The target was a CHRD domain-containing protein from Gammaproteobacteria.

Target sequence: MKLGRKLSLFVVTSTLLFSTITQAQEVFRARLSPMPTTPQTVATILGEGEVILTLNGNSLSVEGNFEGMSSAATGAHVHNGPPAQPGPVIHTLEVTQTTGGSVLGELTLTDEQVEALHNNEFYIQIHSESNPPGELRGWVFLRSHFDN

Starting minibinder sequence: QYDINSPEFEELLELAKRGEGLEKIALELAEKFSMATLNFIGFRLGKENPEVAKKFLAILKRLAEKFPDKRLRIAYDEFKYYSEMAIKIAEEQ

A model of the two together, with the target as the first chain:
């Protein structure tokens, strides 16, 4: 009685299934309000705006609107400073050169700038013809913190 | 115009933290300080003393409803925005 042992070579192809991880995008918001200029400037013209910032990795998309400025917008920027503490310009934004319109940007952030964004250290500022130092400003916070 | 680093500002902030004379403080801040100063106060009170921040917000709401003054409505909206943001951030730490 012969017991035959057959070794079958099974080639097991390990298919590594990579789940496509959708990169979580984080959405931030800034409310634009009048900068501290003079009592006369604040009392005469009160502008407002809203800006939505969408972060994917180091890419930041900026989309917003403003209205009710005292004169035409001349420029817009992202600044780095703790809440209510002004700081340097870090990025330039595109702005409709009117008393109300759009504020837009497609930005690449450094890792340090991404960390600053998460620490609420970004603000957006719009400049105008009558207020060259700035007219509207707002700090940036995580959008989910506005809901409730 | 007041500076957020001034002794006058720190005195008002310390009075507000004690919860004393909040209506007088709210009127003084809304009349003397810019929206950016109210943003900073709202954020700081919301972070450090949420119950005082809520009382302050209720006072600002009453003032904005009582007086037809755009500055008071903006003050209420801005204080609400930053104080609620600070409270939310603090609760998640």
């Amino acid at each position: 009685m012969k017991l035959g042992r057959k070794l079958s070579l099974f080639v097991v192809t390990s298919t590594l299934l990579f789940s496509t991880i959708t990169q979580a995008q984080e959405v931030f918001r800034a409310r634009l309000s009048p900068m501290p200029t003079t009592p006369q400037t604040v009392a005469t013209i009160l502008g407002e705006g809203e800006v939505i910032l969408t972060l994917n990795g180091n890419s930041l998309s900026v989309e917003g609107n403003f209205e009710g400025m005292s004169s035409a917008a001349t420029g817009a920027h992202v600044h780095n400073g703790p809440p209510a503490q002004p700081g340097p310009v870090i990025h330039t934004l595109e702005v409709t050169q009117t008393t109300g319109g759009s504020v837009l940007g497609e930005l690449t952030l450094t890792d340090e700038q991404v960390e600053a964004l998460h620490n609420n250290e970004f603000y957006i500022q719009i400049h105008s013809e009558s207020n060259p130092p700035g007219e509207l400003r707002g700090w940036v916070f995580l959008r989910s913190h506005f809901d409730n | 115009q007041y500076d957020i680093n001034s002794p006058e500002f720190e005195e008002l902030l310390e009075l507000a933290k004690r919860g004393e004379g909040l209506e007088k403080i709210a009127l003084e801040l809304a009349e003397k300080f810019s929206m950016a100063t109210l943003n900073f106060i709202g954020f700081r009170l919301g972070k450090e003393n949420p119950e005082v921040a809520k009382k302050f917000l209720a006072i600002l709401k009453r003032l904005a409803e009582k007086f037809p003054d755009k500055r008071l409505r903006i003050a209420y909206d801005e204080f609400k925005y930053y104080s609620e943001m600070a409270i939310k951030i603090a609760e998640e730490q």

All structures and binding effects described here were computed, and none was checked by experiment.

The first mutant combined Met35Leu, Ile74Asn, Asp77Asn and Ile89Leu. In the starting binder, which served as the baseline, Met35 and Ile74 only grazed target Pro34 and Leu46 respectively, Asp77 formed a salt bridge with target Arg31, and Ile89 rested on target Phe141. The mutant ranked about level with the baseline and was not kept. Leu35 and Asn74 made no lasting contact and Asn77 lost the salt bridge, while Leu89 reached target His145 as well as Phe141. Either the lost contacts mattered little, or small gains offset them.

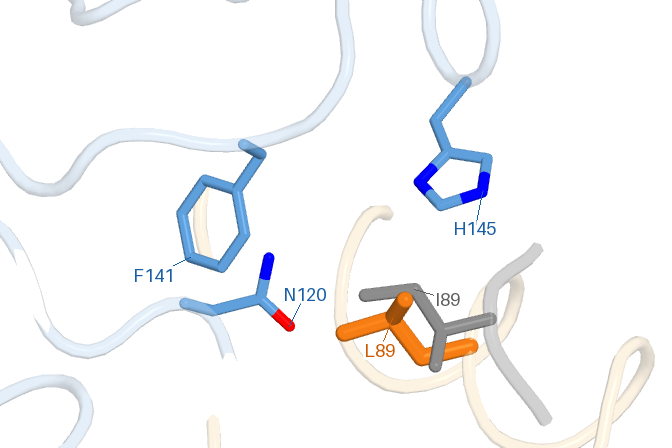
Ile89Leu beside target Asn120, Phe141 and His145, with the old side chain in gray, the new one in orange and target residues in blue. Each close-up shows one of several predicted models, with close polar atoms joined by dashes; the discussion ignores those that don't recur across predictions.

Ile89Met and Glu92Asp changed the end of binder helix 5, where Ile89 lay against target Phe141 and Glu92 both packed against and hydrogen-bonded to target His145. Predicted binding was essentially unchanged, and the baseline stood. Met89 added a contact with target Asn120, whereas the shorter Asp92 kept the hydrogen bond but lost the packing. Both substitutions preserved the character of the side chain, which may be why they were tolerated.

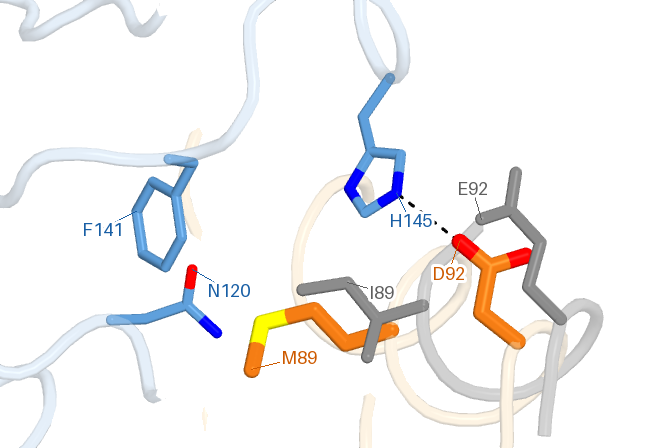
Ile89Met and Glu92Asp with target Asn120, Phe141 and His145.

Phe33Asn replaced a binder loop residue that had no persistent contact with the target. This mutant was predicted to bind more tightly and became the baseline. Asn33 sat against Thr37 in a target loop and hydrogen-bonded to it, including to its backbone. Elsewhere, binder Phe40 picked up a contact with target Gln85. A small amide can both donate and accept hydrogen bonds, so it probably suited this polar stretch of loop in a way that a phenyl ring could not.

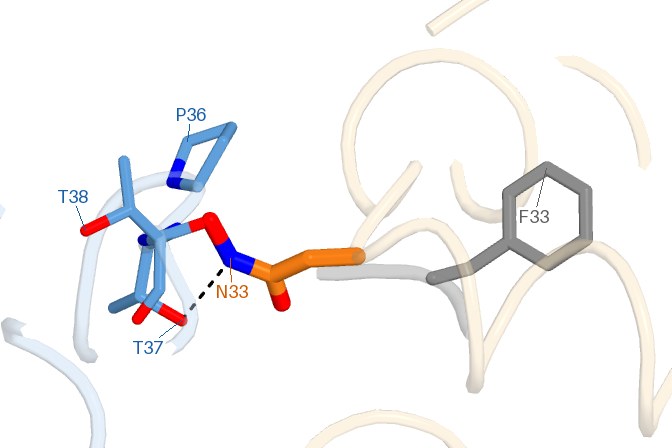
Phe33Asn with target Pro36, Thr37 and Thr38.

Asn33Lys, Glu78Arg, Met85Arg and Lys88Gly were then made together. Asn33 had been bonded to target Thr37. In binder helix 5, Glu78 had formed a salt bridge with target Arg31 and a hydrogen bond with target Ser33, Met85 had packed against target Phe141, His145 and Phe146, and Lys88 had leaned on target His145. The combination ranked far worse and was discarded. It could not be placed reliably on the target, so its new contacts were unknown. Plausible causes included the loss of the Asn33 hydrogen bonds, a large positive side chain next to target Arg31, a charge in the aromatic patch and a helix loosened by glycine, but none could be singled out.

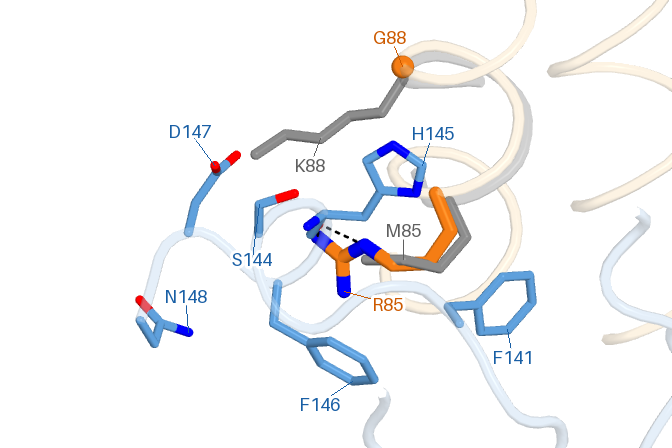
Met85Arg and Lys88Gly with nearby target residues, including Phe141, His145 and Phe146.

Ile74Leu altered a helix 5 residue that, in the Asn33 baseline, only brushed target Pro34 and Val42. The substitution was computed to be strongly favorable and was carried forward. Leu74 packed against target Pro34, Leu46 and Glu48. Around it, binder Asn33 gained a hydrogen bond to the backbone of target Ile45, binder Met35 settled onto target Pro34, and binder Arg71 met target Leu46, although binder Ile4 lost its contact with target Gln85. Leucine and isoleucine are alike in size and hydrophobicity, so shape was the likely cause. Leucine branches farther from the backbone, which suits a helix and may have put its methyl groups within reach of this patch.

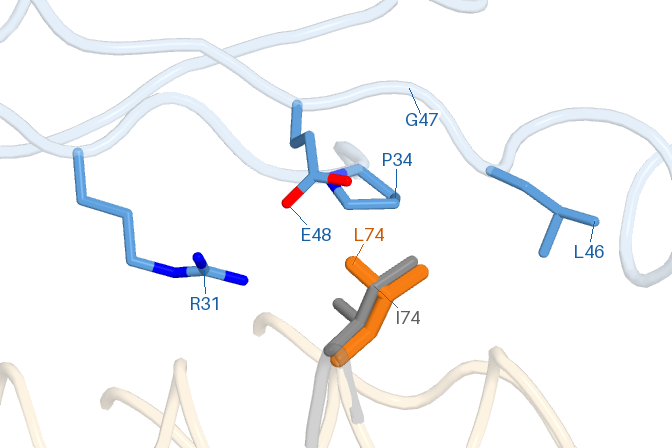
Ile74Leu with target Arg31, Pro34, Leu46, Gly47 and Glu48, with the old binder superimposed on the new pose.

In the neighboring position, Arg73Leu replaced a side chain that formed a salt bridge with target Glu48. The mutant was predicted to bind more weakly, so Arg73 stayed. Leu73 found no stable partner on the target. Binder Asn33 also lost a hydrogen bond to the backbone of target Val42, and binder Leu74 and Asp77 no longer packed against target Glu48 and Arg31 respectively. The long, positive arginine probably helped hold this part of the helix in place, and it may have offset the repulsion between binder Asp77 and target Glu48.

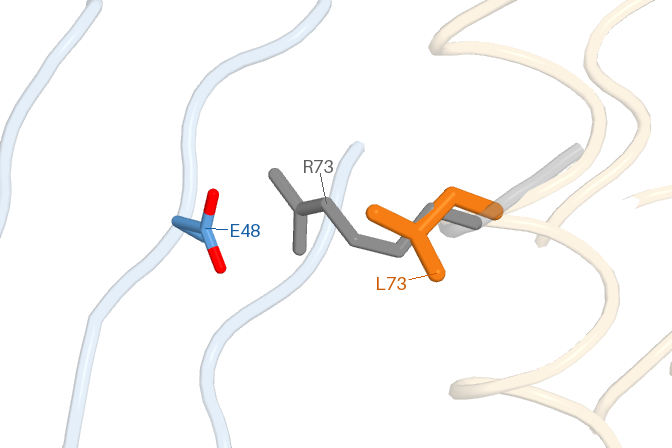
Arg73Leu with target Glu48.

Another mutant paired Leu74Gly with Asp77Phe. Leu74 had been packed against target Pro34, Leu46 and Glu48, while Asp77 had lain against target Arg31 in a salt bridge, close to the like charge of target Glu48. Binding was predicted to be much weaker, and neither substitution was kept. Neither new residue held a contact with the target, and the binder shifted. Its Asn33 lost packing against target Thr37 and Val42, along with the backbone hydrogen bond to the latter, while its Tyr82 and Ile89 gained contacts with target Ala84 and His145 respectively. Given the effect of Ile74Leu, removing the leucine was a likely contributor, although the two substitutions were not tested separately.

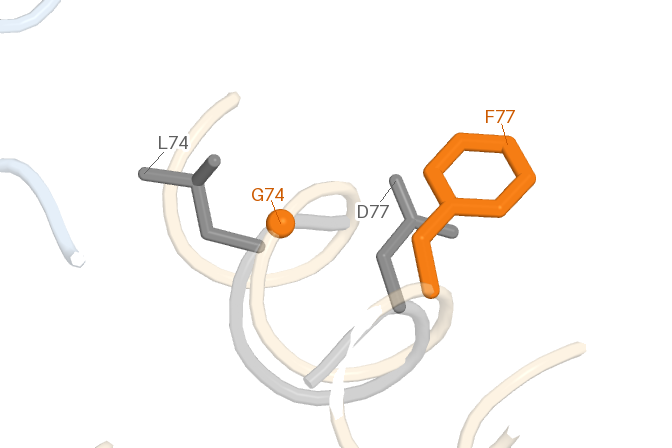
Leu74Gly and Asp77Phe, with the old binder superimposed on the new pose and no target residue near enough to be drawn.

Glu78Trp exchanged the binder glutamate that paired with target Arg31 and hydrogen-bonded to target Ser33, both on a strand. It was computed to be strongly unfavorable and was dropped. Trp78 did lie across target Arg31, Leu32 and Ser33, and binder Asn39 gained a hydrogen bond to that serine. However, the glutamate's polar contacts were gone, as was the packing of binder Leu74 on target Glu48 and of binder Asp77 on target Arg31. The bulky indole may have kept the neighboring part of the helix from seating properly.

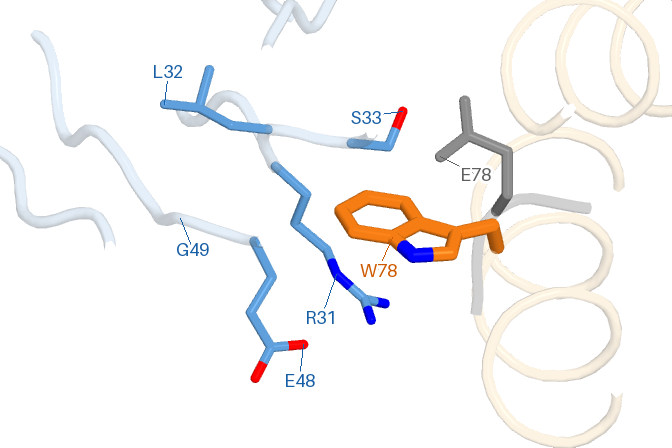
Glu78Trp with target Arg31, Leu32, Ser33, Glu48 and Gly49.

Tyr82Met came one turn farther along helix 5, where the tyrosine hydrogen-bonded to the backbone of target Trp139 and packed against target Trp139 and Phe141. The ranking hardly moved, and the baseline kept its tyrosine. Met82 gave up the interactions with the tryptophan and packed against target Ala84 and Phe141. A flexible hydrophobic side chain apparently filled the space well enough to make up for the hydrogen bond.

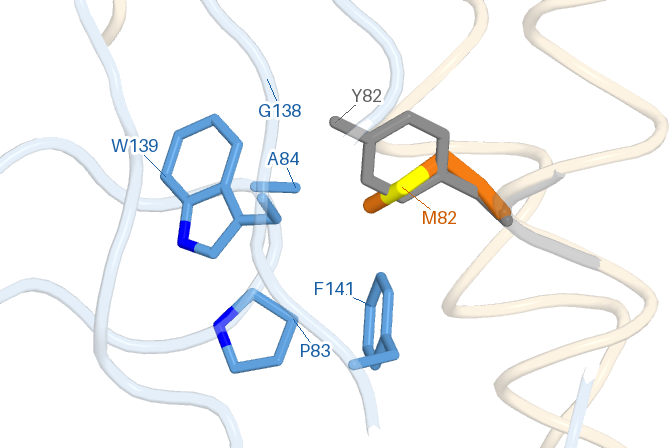
Tyr82Met with target Pro83, Ala84, Gly138, Trp139 and Phe141.

In binder helix 3, Ala36Glu changed a residue that sat against target Pro36. The substitution was computed to be roughly neutral and was not adopted. Glu36 retained that contact, reached target Met35 and hydrogen-bonded to the backbone of target Thr37. The added contacts brought no clear benefit, perhaps because ordering a flexible, charged side chain and stripping away its water cost about as much as they returned.

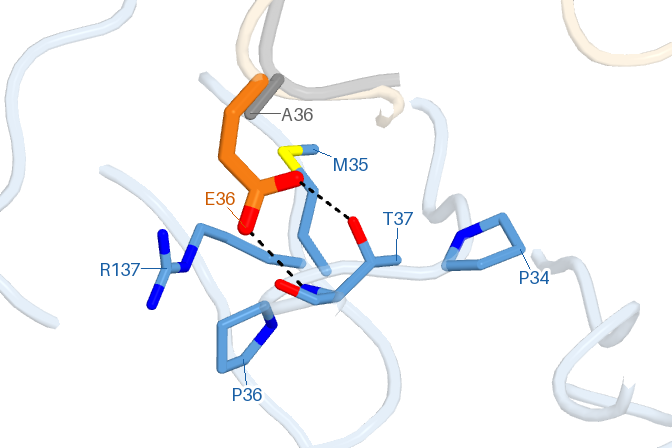
Ala36Glu with target Pro34, Met35, Pro36, Thr37 and Arg137.

Phe40Tyr and Met85Ala were introduced as a pair. Phe40, in helix 3, had touched target Ala84, and Met85, in helix 5, had covered target Phe141, His145 and Phe146. This mutant ranked better, and both substitutions entered the baseline. Tyr40 still touched target Ala84, Ala85 kept both target phenylalanines but not the histidine, and binder Tyr81 gained packing against target Arg29. A small, helix-favoring alanine may have let helix 5 fit more snugly, but the contacts did not show which substitution was responsible.

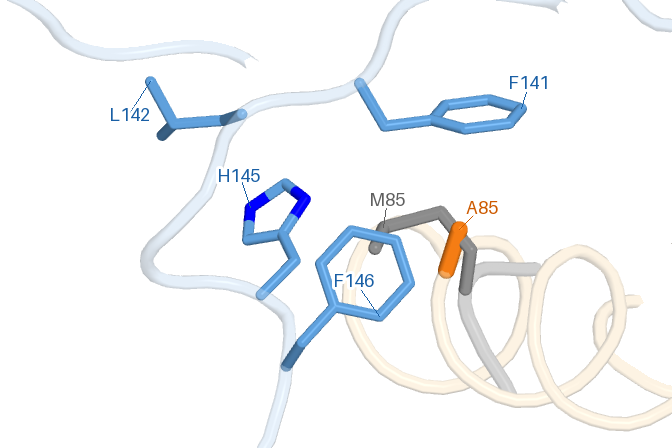
Met85Ala with target Phe141, Leu142, His145 and Phe146.

Glu78Ser returned to the glutamate that formed a salt bridge with target Arg31 and a hydrogen bond with target Ser33. The mutant was predicted to bind about as tightly as the baseline, which was left unchanged. Ser78 made only glancing contact with those two residues. Binder Tyr40 gained a contact with target Gln85, and binder Arg73 came near the like charge of target Arg31. The glutamate's polar contacts therefore seemed dispensable, which suggested that the earlier tryptophan had done its harm mainly through bulk.

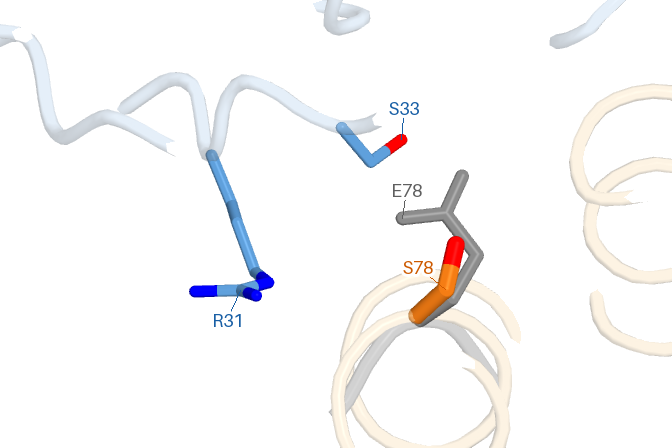
Glu78Ser with target Arg31 and Ser33.

Glu10Lys reversed a charge in binder helix 1, at a position with no sustained target contact. It made no appreciable difference to the ranking and was not retained. Lys10 did not engage the target either, so its charge probably lay too far from the interface to matter.

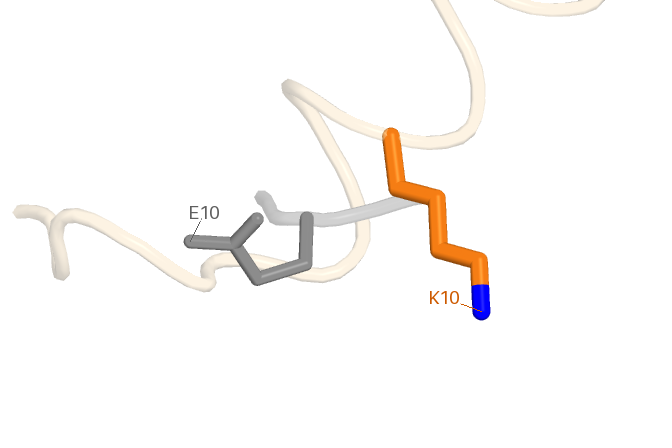
Glu10Lys, with the old binder superimposed on the new pose and no target residue near enough to be drawn.

Phe43Tyr added a hydroxyl to a ring in binder helix 3 that rested against target Pro83 and Phe141. The computed effect was close to neutral, and Phe43 remained. Tyr43 touched the same two residues, and binder Tyr40 gained a contact with target Gln85. The ring common to both side chains seemed to supply the packing, with little contribution from the hydroxyl.

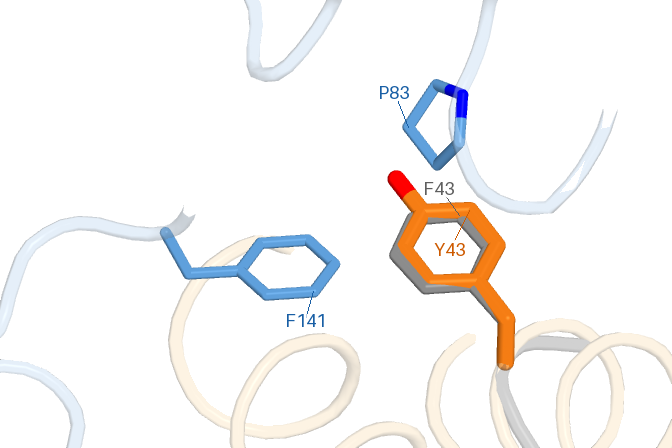
Phe43Tyr with target Pro83 and Phe141.

Glu11Lys, Leu72Tyr, Glu78Ser and Glu84Arg were combined in one mutant. Glu11 and Leu72 had no regular contact with the target, Glu78 had its polar links to target Arg31 and Ser33, and Glu84 lay against target Phe146 near the negative charge of target Asp147. The mutant was predicted to bind more tightly, and all four substitutions were kept. Lys11 and Tyr72 stayed off the target, Ser78 only skimmed the glutamate's former partners, and Arg84 preserved the packing on target Phe146. Binder Asn39 gained a hydrogen bond to target Ser33, while binder Tyr40 and Arg71 gained packing against target Gln85 and Val42 respectively. Relief of the repulsion from target Asp147 was a plausible reason, since Glu78Ser alone had been neutral, but Glu84Arg was never tested by itself.

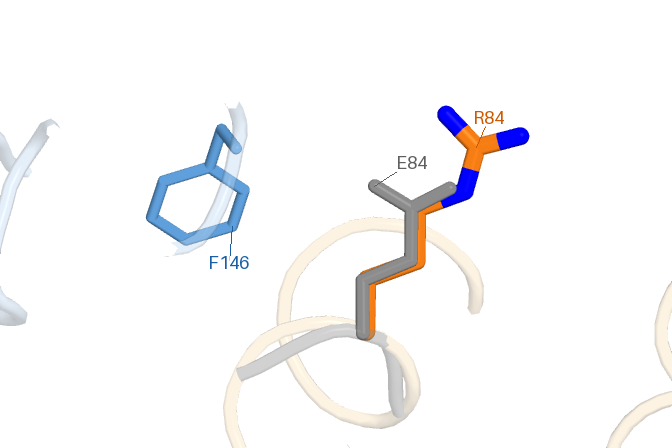
Glu84Arg with target Phe146.

That mutant was the best design overall. It ranked far better than the starting binder, and its interface was modeled with confidence. It carried Glu11Lys, Phe33Asn, Phe40Tyr, Leu72Tyr, Ile74Leu, Glu78Ser, Glu84Arg and Met85Ala.

Final sequence: QYDINSPEFEKLLELAKRGEGLEKIALELAEKNSMATLNYIGFRLGKENPEVAKKFLAILKRLAEKFPDKRYRLAYDSFKYYSRAAIKIAEEQ

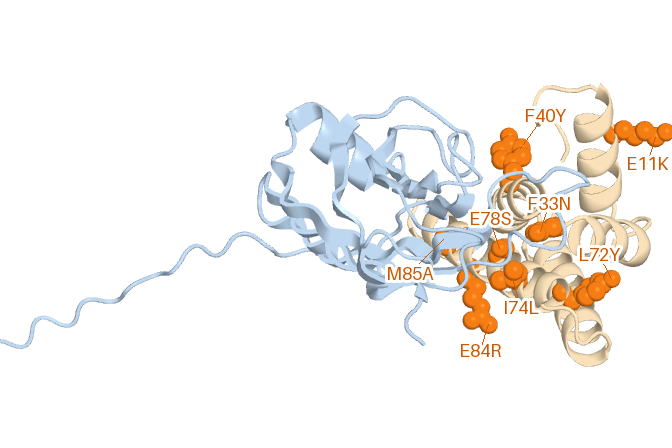
The final complex, with the target in pale blue, the binder in pale orange and side chains that differ from the start as orange spheres.

The predictions most clearly favored three binder residues, each supported by a single substitution. These were leucine at 74, packed against target Pro34, Leu46 and Glu48; asparagine at 33, hydrogen-bonding to the target loop around Thr37, Val42 and Ile45; and arginine at 73, paired with target Glu48. Aromatic and hydrophobic side chains made up much of the remaining modeled interface. Binder Tyr40 and Phe43 covered target Pro83 to Gln85, binder Tyr82, Ala85 and Ile89 gathered around target Phe141, and binder Tyr81, which was never varied, bonded to the backbone of target Arg29, Arg31 and Trp139. Other hydrophobic or aromatic residues were tolerated at binder positions 43, 82 and 89, while tyrosine at 40, arginine at 84 and alanine at 85 were favored only as parts of combinations.

The predictions argued against a bulky residue at binder position 78, where glutamate and serine both served, and against trading Arg73 for a hydrophobic residue. They also disfavored the combinations that put glycine into helix 5, one alongside phenylalanine at 77 and the other alongside positive charges at 33, 78 and 85.